Side-chain changes in a minibinder against an Arachidicoccus sigma-70 factor

The target was an RNA polymerase sigma-70 factor from Arachidicoccus, possibly a single domain of it: MEQKFNYHAMEDEQLFALSRQDEAAFNEIYSRYYSLLFHIAYKTLKCRQVAEDIVQDIFISLYQRREKIAFSVSLKAYLNKAVRFKIFNEMRAENIRSKYCKNVFSNESCKIVFADLETKELSQKINQVFYNLPAKCRDVFTLSRNNGYSQKDISQMLSISLSTVEKHIGKALKIFRKELSEYSYMFSAS

The starting design was a 64-residue minibinder: SDRARKAVFPLAVQHFLANIETDPAEKRSYFERGEAVIEENGIPPDKPKVVAARRSYKAFRESQ

Computed backbone of the complex, before any changes:
Amino acid sequence: MEQKFNYHAMEDEQLFALSRQDEAAFNEIYSRYYSLLFHIAYKTLKCRQVAEDIVQDIFISLYQRREKIAFSVSLKAYLNKAVRFKIFNEMRAENIRSKYCKNVFSNESCKIVFADLETKELSQKINQVFYNLPAKCRDVFTLSRNNGYSQKDISQMLSISLSTVEKHIGKALKIFRKELSEYSYMFSAS
Amino acid sequence: SDRARKAVFPLAVQHFLANIETDPAEKRSYFERGEAVIEENGIPPDKPKVVAARRSYKAFRESQ
């Protein structure tokens, strides 16, 4: 006997509502989003096992709470927020375990920001400034610039006020302006 | 010229600061400072850093 529905053709909201009664509908949600969420996690954490565990945890939680969850925007937005929240928690846990270690989230986490830089000298200076940012400023800056989170999303993810997020970004920008200021004027004076 | 060659680094700094800045008015200010560095120092318009900086500035203006 064929499936009652064409799950591939259903919109996410219809599919999720059906998943409360139909496990095949939930399996379709899993199939739609597994690779996307894995890629997001792996791109940041560079560890297959951790990325797989994060994505698995998200779908287990989604399944267990499928009758309670209401989406303010969309299922896709919910899943994107969930995976990014778990990524950030994993990054913070890694920082705590390695607070006596060197560069856990160093140059690799900033590669996208620096990809268009032509000179190794500027890249090295920017990485040096980035590495020496206060930990909270570095976390907020990374989420904002490398991972594309809005300040409102960062506020929710870190459980801090929007004002605090703005202050951390402002402090990071101030430090970059200060540390790079001598290079801004060195050739205009001649 | 030597002046133009030496000015590529300050241009790269302005371009980086423009890209990380949050406020659109501040981003525009850094992009405009980059243009001033190009013009004041005679940096050739076909220089890869100039092409990249102007591409970013164009994308910024189109997003406004």

The site was a largely helical, hydrophobic surface, met mainly by the binder's first helix. Binder Lys6 and Pro10 lay against target Phe187, while binder Phe9 and Val13 met target Leu122 and Tyr183. Further along, binder Phe16, Leu17 and Ile20 gathered around target Phe176, and binder Glu21 formed a salt bridge with target Arg177.

All structures, and all verdicts on whether a change strengthened, weakened or maintained binding, came from computation rather than measurement. Each variant was made from the incumbent, the best design so far, and compared with it.

With I20D, at the end of the first helix, predicted affinity fell. Binder Ile20 had nestled against target Phe141, Leu173 and Phe176, with a backbone hydrogen bond to target Arg145. The variant could not be placed reliably, but a charged carboxylate would probably be costly to bury among those nonpolar side chains. The starting design remained the incumbent.

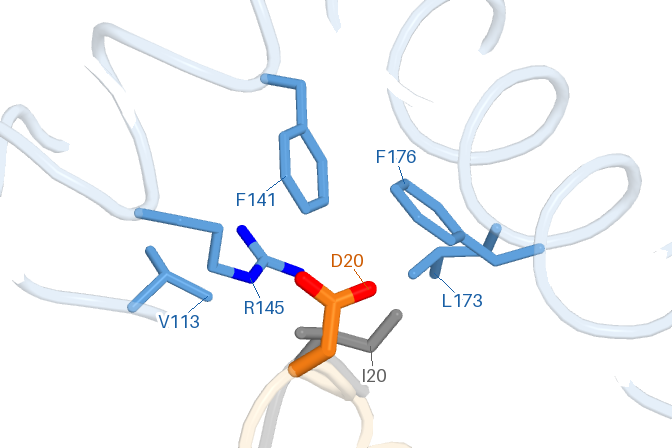
I20D is overlaid on the earlier pose, with the old side chain gray, the new one orange, and target residues including Phe141, Leu173 and Phe176 blue. Each close-up shows one of several predicted models, with close polar atoms joined by dashes; only those that persist from model to model count as bonds in the text.

P10L raised predicted affinity and was carried forward. Binder Pro10 had rested on target Phe187, whereas leucine only grazed target Ser184 and Ser188. The gains appeared nearby: binder Lys6 reached target Ser188 and hydrogen-bonded to the backbone of target Ser190, and binder Phe9 met target Ser184. Proline lacks the amide hydrogen used in helical hydrogen bonding, so replacing it may have steadied the first helix.

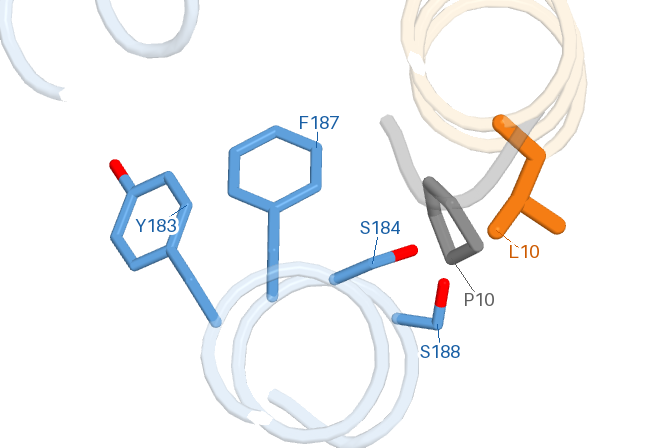
P10L is shown beside target Tyr183, Ser184, Phe187 and Ser188.

Predicted affinity fell when I20L was combined with T22R. Binder Ile20 had sat against target Phe141, Leu173 and Phe176, while binder Thr22, in the following loop, only brushed target Ile169 and Leu173. The variant had no dependable pose, and this pair alone could not separate the effect of altered branching from that of a long, charged arginine.

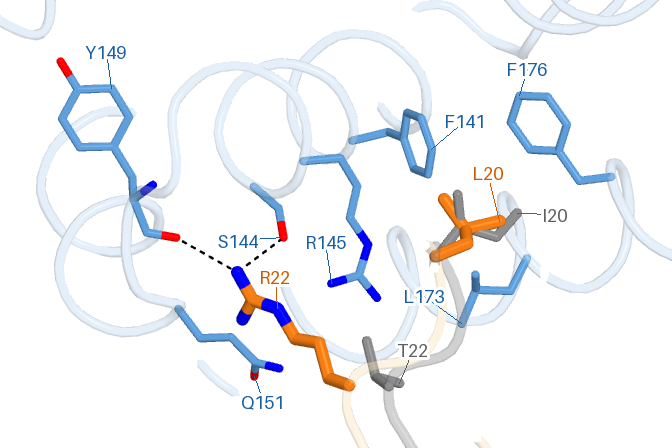
I20L and T22R appear with target Phe141, Arg145, Leu173 and Phe176.

E21P brought a large fall in predicted affinity. Binder Glu21 had paired with target Arg177 from the loop just beyond the first helix. No trustworthy placement emerged for the variant. Proline removes the negative charge and also restricts the backbone, and either effect could have contributed.

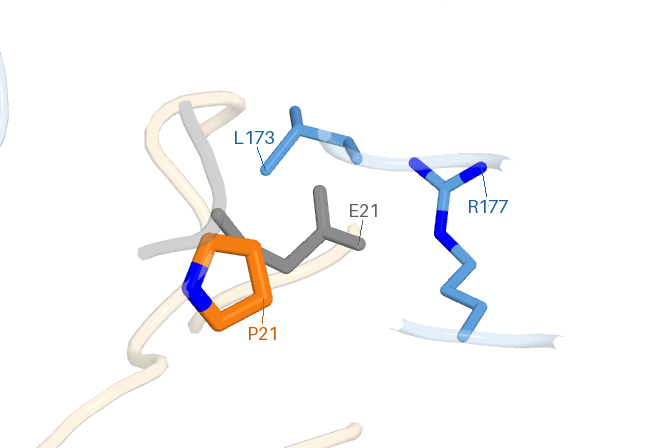
E21P is laid onto the earlier pose near target Leu173 and Arg177.

After F16L, predicted affinity dropped sharply. The ring of binder Phe16 had extended from the first helix to target Ile126, Phe176 and Leu180. The new contacts were uncertain, but leucine, though still hydrophobic, probably could not fill the space occupied by a broad, flat ring.

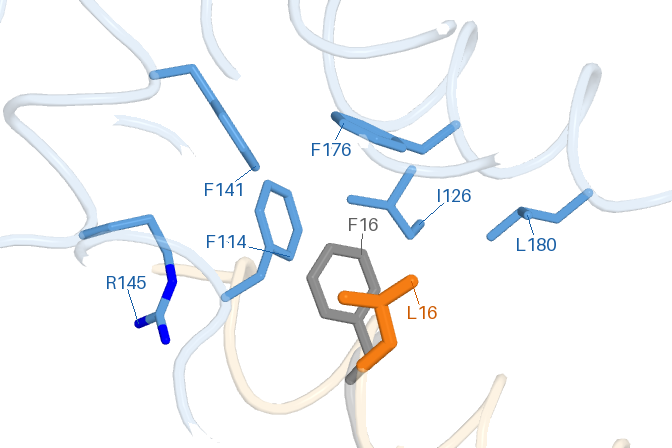
F16L is shown among target Phe114, Ile126, Phe176 and Leu180.

F16M also lowered predicted affinity steeply and left the pose unresolved. Methionine is flexible and often adapts to nonpolar pockets, yet it did not stand in for the ring against target Ile126, Phe176 and Leu180. Together, the two replacements suggested that this spot rewarded aromatic size and shape beyond simple hydrophobicity.

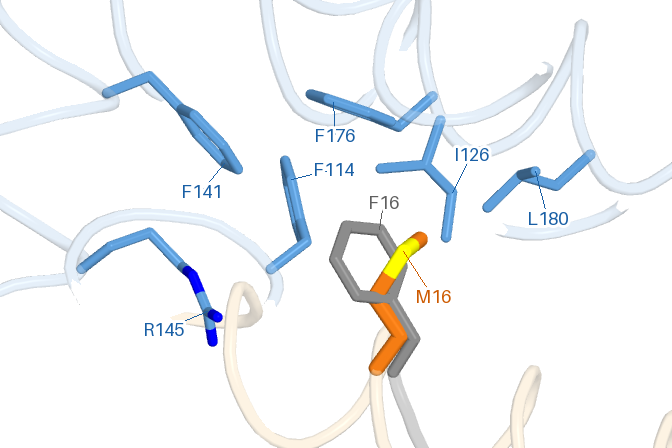
F16M is drawn with target Phe114, Ile126, Phe176 and Leu180.

I20L on its own made predicted affinity fall, so the earlier decline did not require T22R. Again the binder could not be positioned with confidence. Leucine matches isoleucine in size but branches one carbon further from the backbone. Taken with I20D, this implied that target Phe141, Leu173 and Phe176 preferred a nonpolar partner of a particular shape.

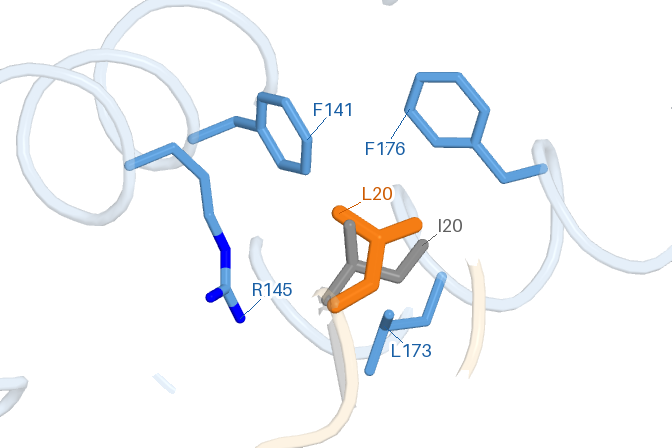
I20L appears beside target Phe141, Arg145, Leu173 and Phe176.

Predicted affinity declined with V13Y. In the incumbent, binder Val13 sat midway along the first helix, against target Leu122 and Ser184. Tyrosine may have been too bulky for that space, although there was no reliable structure to confirm crowding.

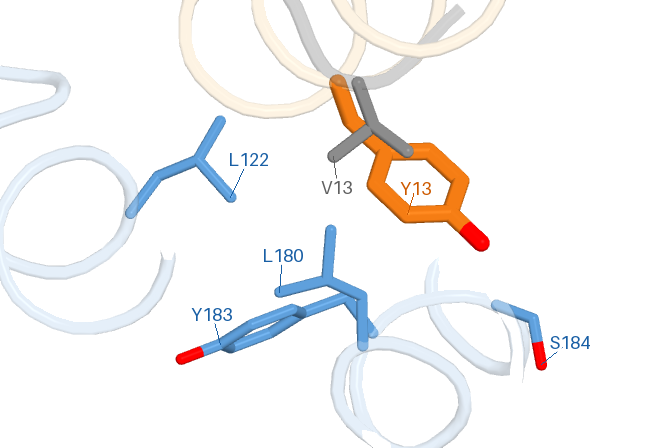
V13Y is shown with target Leu122, Leu180, Tyr183 and Ser184.

Pairing F9Y with V13D sent predicted affinity far lower. Binder Phe9 had contacted target Leu122, Tyr183, Ser184 and Phe187, sharing the leucine and serine with binder Val13. The changes added a hydroxyl and a charge to this mostly nonpolar patch, and no clear pose resulted. Burying aspartate was a plausible cost, but neither change was tested alone.

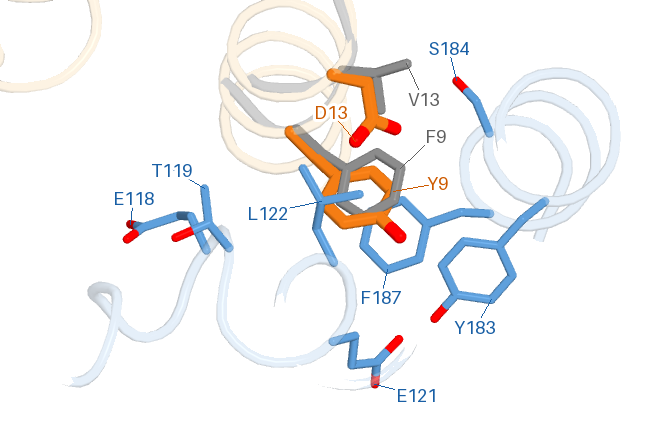
F9Y and V13D are superimposed on the earlier pose near target Leu122, Tyr183, Ser184 and Phe187.

The variant carrying F9H and E21W showed a steep fall in predicted affinity. Histidine offered a more polar ring where binder Phe9 had met target Leu122 and Tyr183, and tryptophan could not keep the salt bridge to target Arg177. Loss of that bridge would fit the E21P result too, but with two changes and no settled pose the cause remained open.

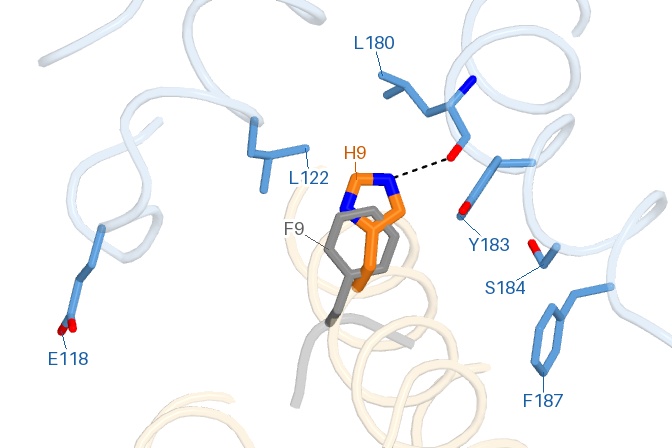
F9H is drawn near target Leu122, Tyr183, Ser184 and Phe187.

With A12S and Q14Y, both in the first helix, predicted affinity rose, and the pair joined P10L in the incumbent. Binder Ala12 had skimmed target Thr119 and Leu122, and serine kept only the latter contact. Binder Gln14 had lacked a consistent partner, while tyrosine lightly touched target Ser184. Elsewhere, the backbone of binder Asn19 gained a hydrogen bond to target Arg145, and binder Lys6 lost its bond to target Ser190. These small shifts did not clearly explain the rise or single out either change.

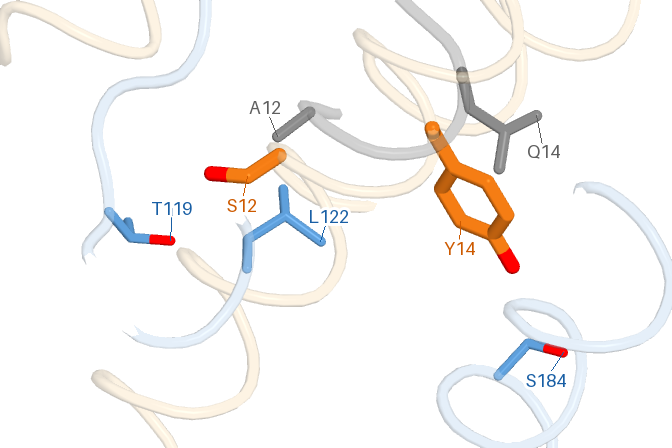
A12S and Q14Y appear with target Thr119, Leu122 and Ser184.

R3I together with K49Y lowered predicted affinity. Binder Arg3, early in the first helix, had leaned on target Phe187, and binder Lys49, in the third helix, on target Glu118. Neither replacement held a stable contact. The binder shifted, and its Thr22 settled against target Leu173. The long, positive side chains may have suited their aromatic and acidic partners better, though their separate contributions were unknown.

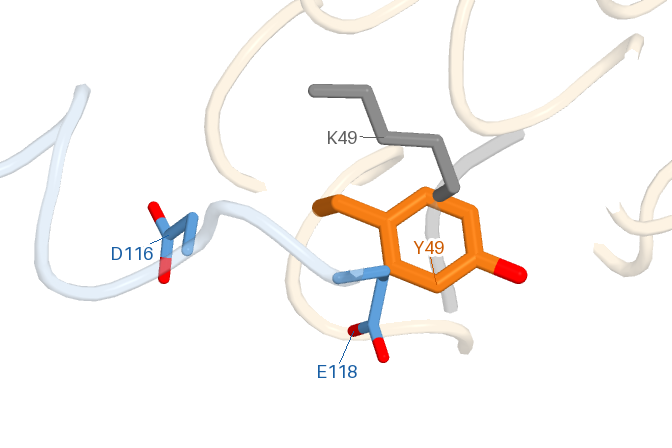
K49Y is shown beside target Asp116 and Glu118.

Predicted affinity fell a long way with L10M and F16L. In the incumbent, binder Leu10 lay against target Ser184 and Phe187, and binder Phe16 against target Phe114, Ile126, Phe176 and Leu180. The variant's placement was uncertain. Since F16L alone had already caused a large fall, losing the ring was a likely explanation, and little could be inferred about methionine.

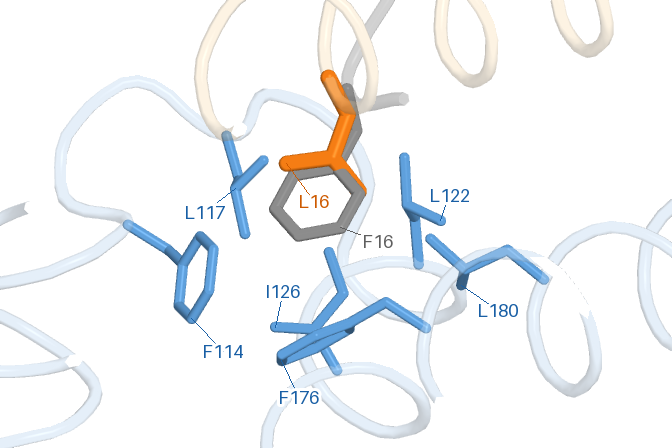
F16L is drawn among target Phe114, Leu122, Ile126, Phe176 and Leu180.

L10I left predicted affinity about level, and the incumbent kept its leucine. Where binder Leu10 had pressed on target Ser184 and Phe187, isoleucine made only glancing contact with target Ser184 and Ser188, while binder Lys6 regained its hydrogen bond to the backbone of target Ser190. This tolerance fitted the idea that P10L had helped mainly by removing proline.

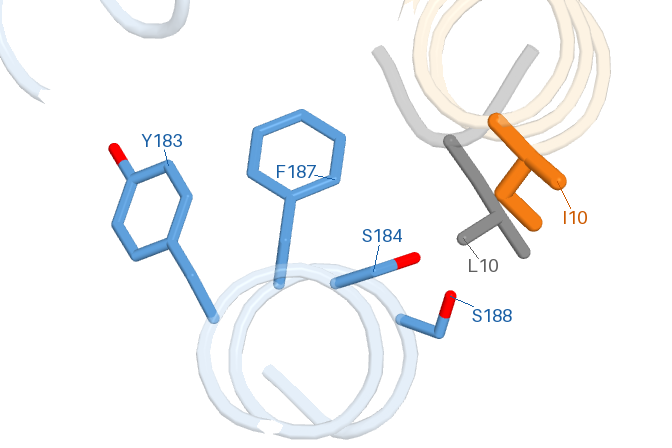
L10I appears with target Tyr183, Ser184, Phe187 and Ser188.

F9V produced a large rise in predicted affinity and was kept. Binder Phe9 had contacted target Glu121, Leu122 and Tyr183, of which valine retained only Tyr183. However, binder Arg3 gained hydrogen bonds to target Ser190, including its backbone, and binder Asn41, in the second helix, reached target Phe187. The smaller nonpolar side chain may have let this end of the binder seat more favorably, trading local contacts for others further away.

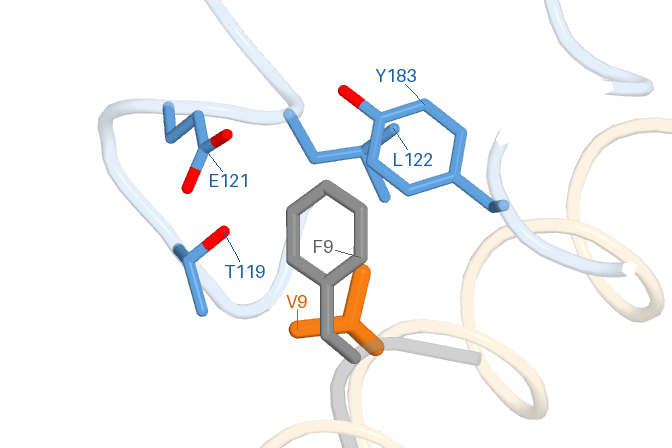
F9V is shown near target Thr119, Glu121, Leu122 and Tyr183.

The best design overall carried F9V, P10L, A12S and Q14Y, and its predicted affinity was far above that of the start: SDRARKAVVLLSVYHFLANIETDPAEKRSYFERGEAVIEENGIPPDKPKVVAARRSYKAFRESQ

In its confidently modelled interface, binder Leu10 lay against target Tyr183, Ser184 and Phe187, and binder Tyr14 hydrogen-bonded to target Ser184. Binder Lys49 met target Glu118 and hydrogen-bonded to the backbone of target Asp116.

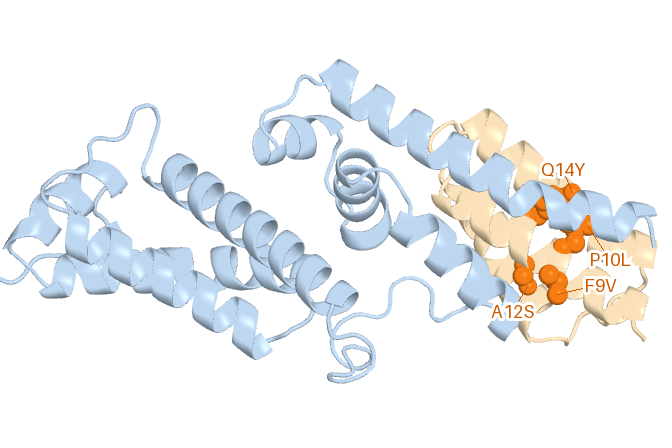
The whole final complex is shown with the target pale blue, the binder pale orange, and side chains that differ from the start as orange spheres.

Against this target, the predictions favored a helix with a closely fitted nonpolar face. On the binder, that meant an aromatic ring at position 16, isoleucine at 20, compact valines at 9 and 13, and leucine or isoleucine at 10. Binder Leu17 shared this face but was never varied. Around it, they favored binder Glu21 opposite target Arg177 and, on the evidence of paired changes only, binder Ser12 with Tyr14 and Arg3 with Lys49. They disfavored proline at binder positions 10 and 21, leucine or methionine at 16, aspartate or leucine at 20, and a bulky ring, or possibly a charge, at 13.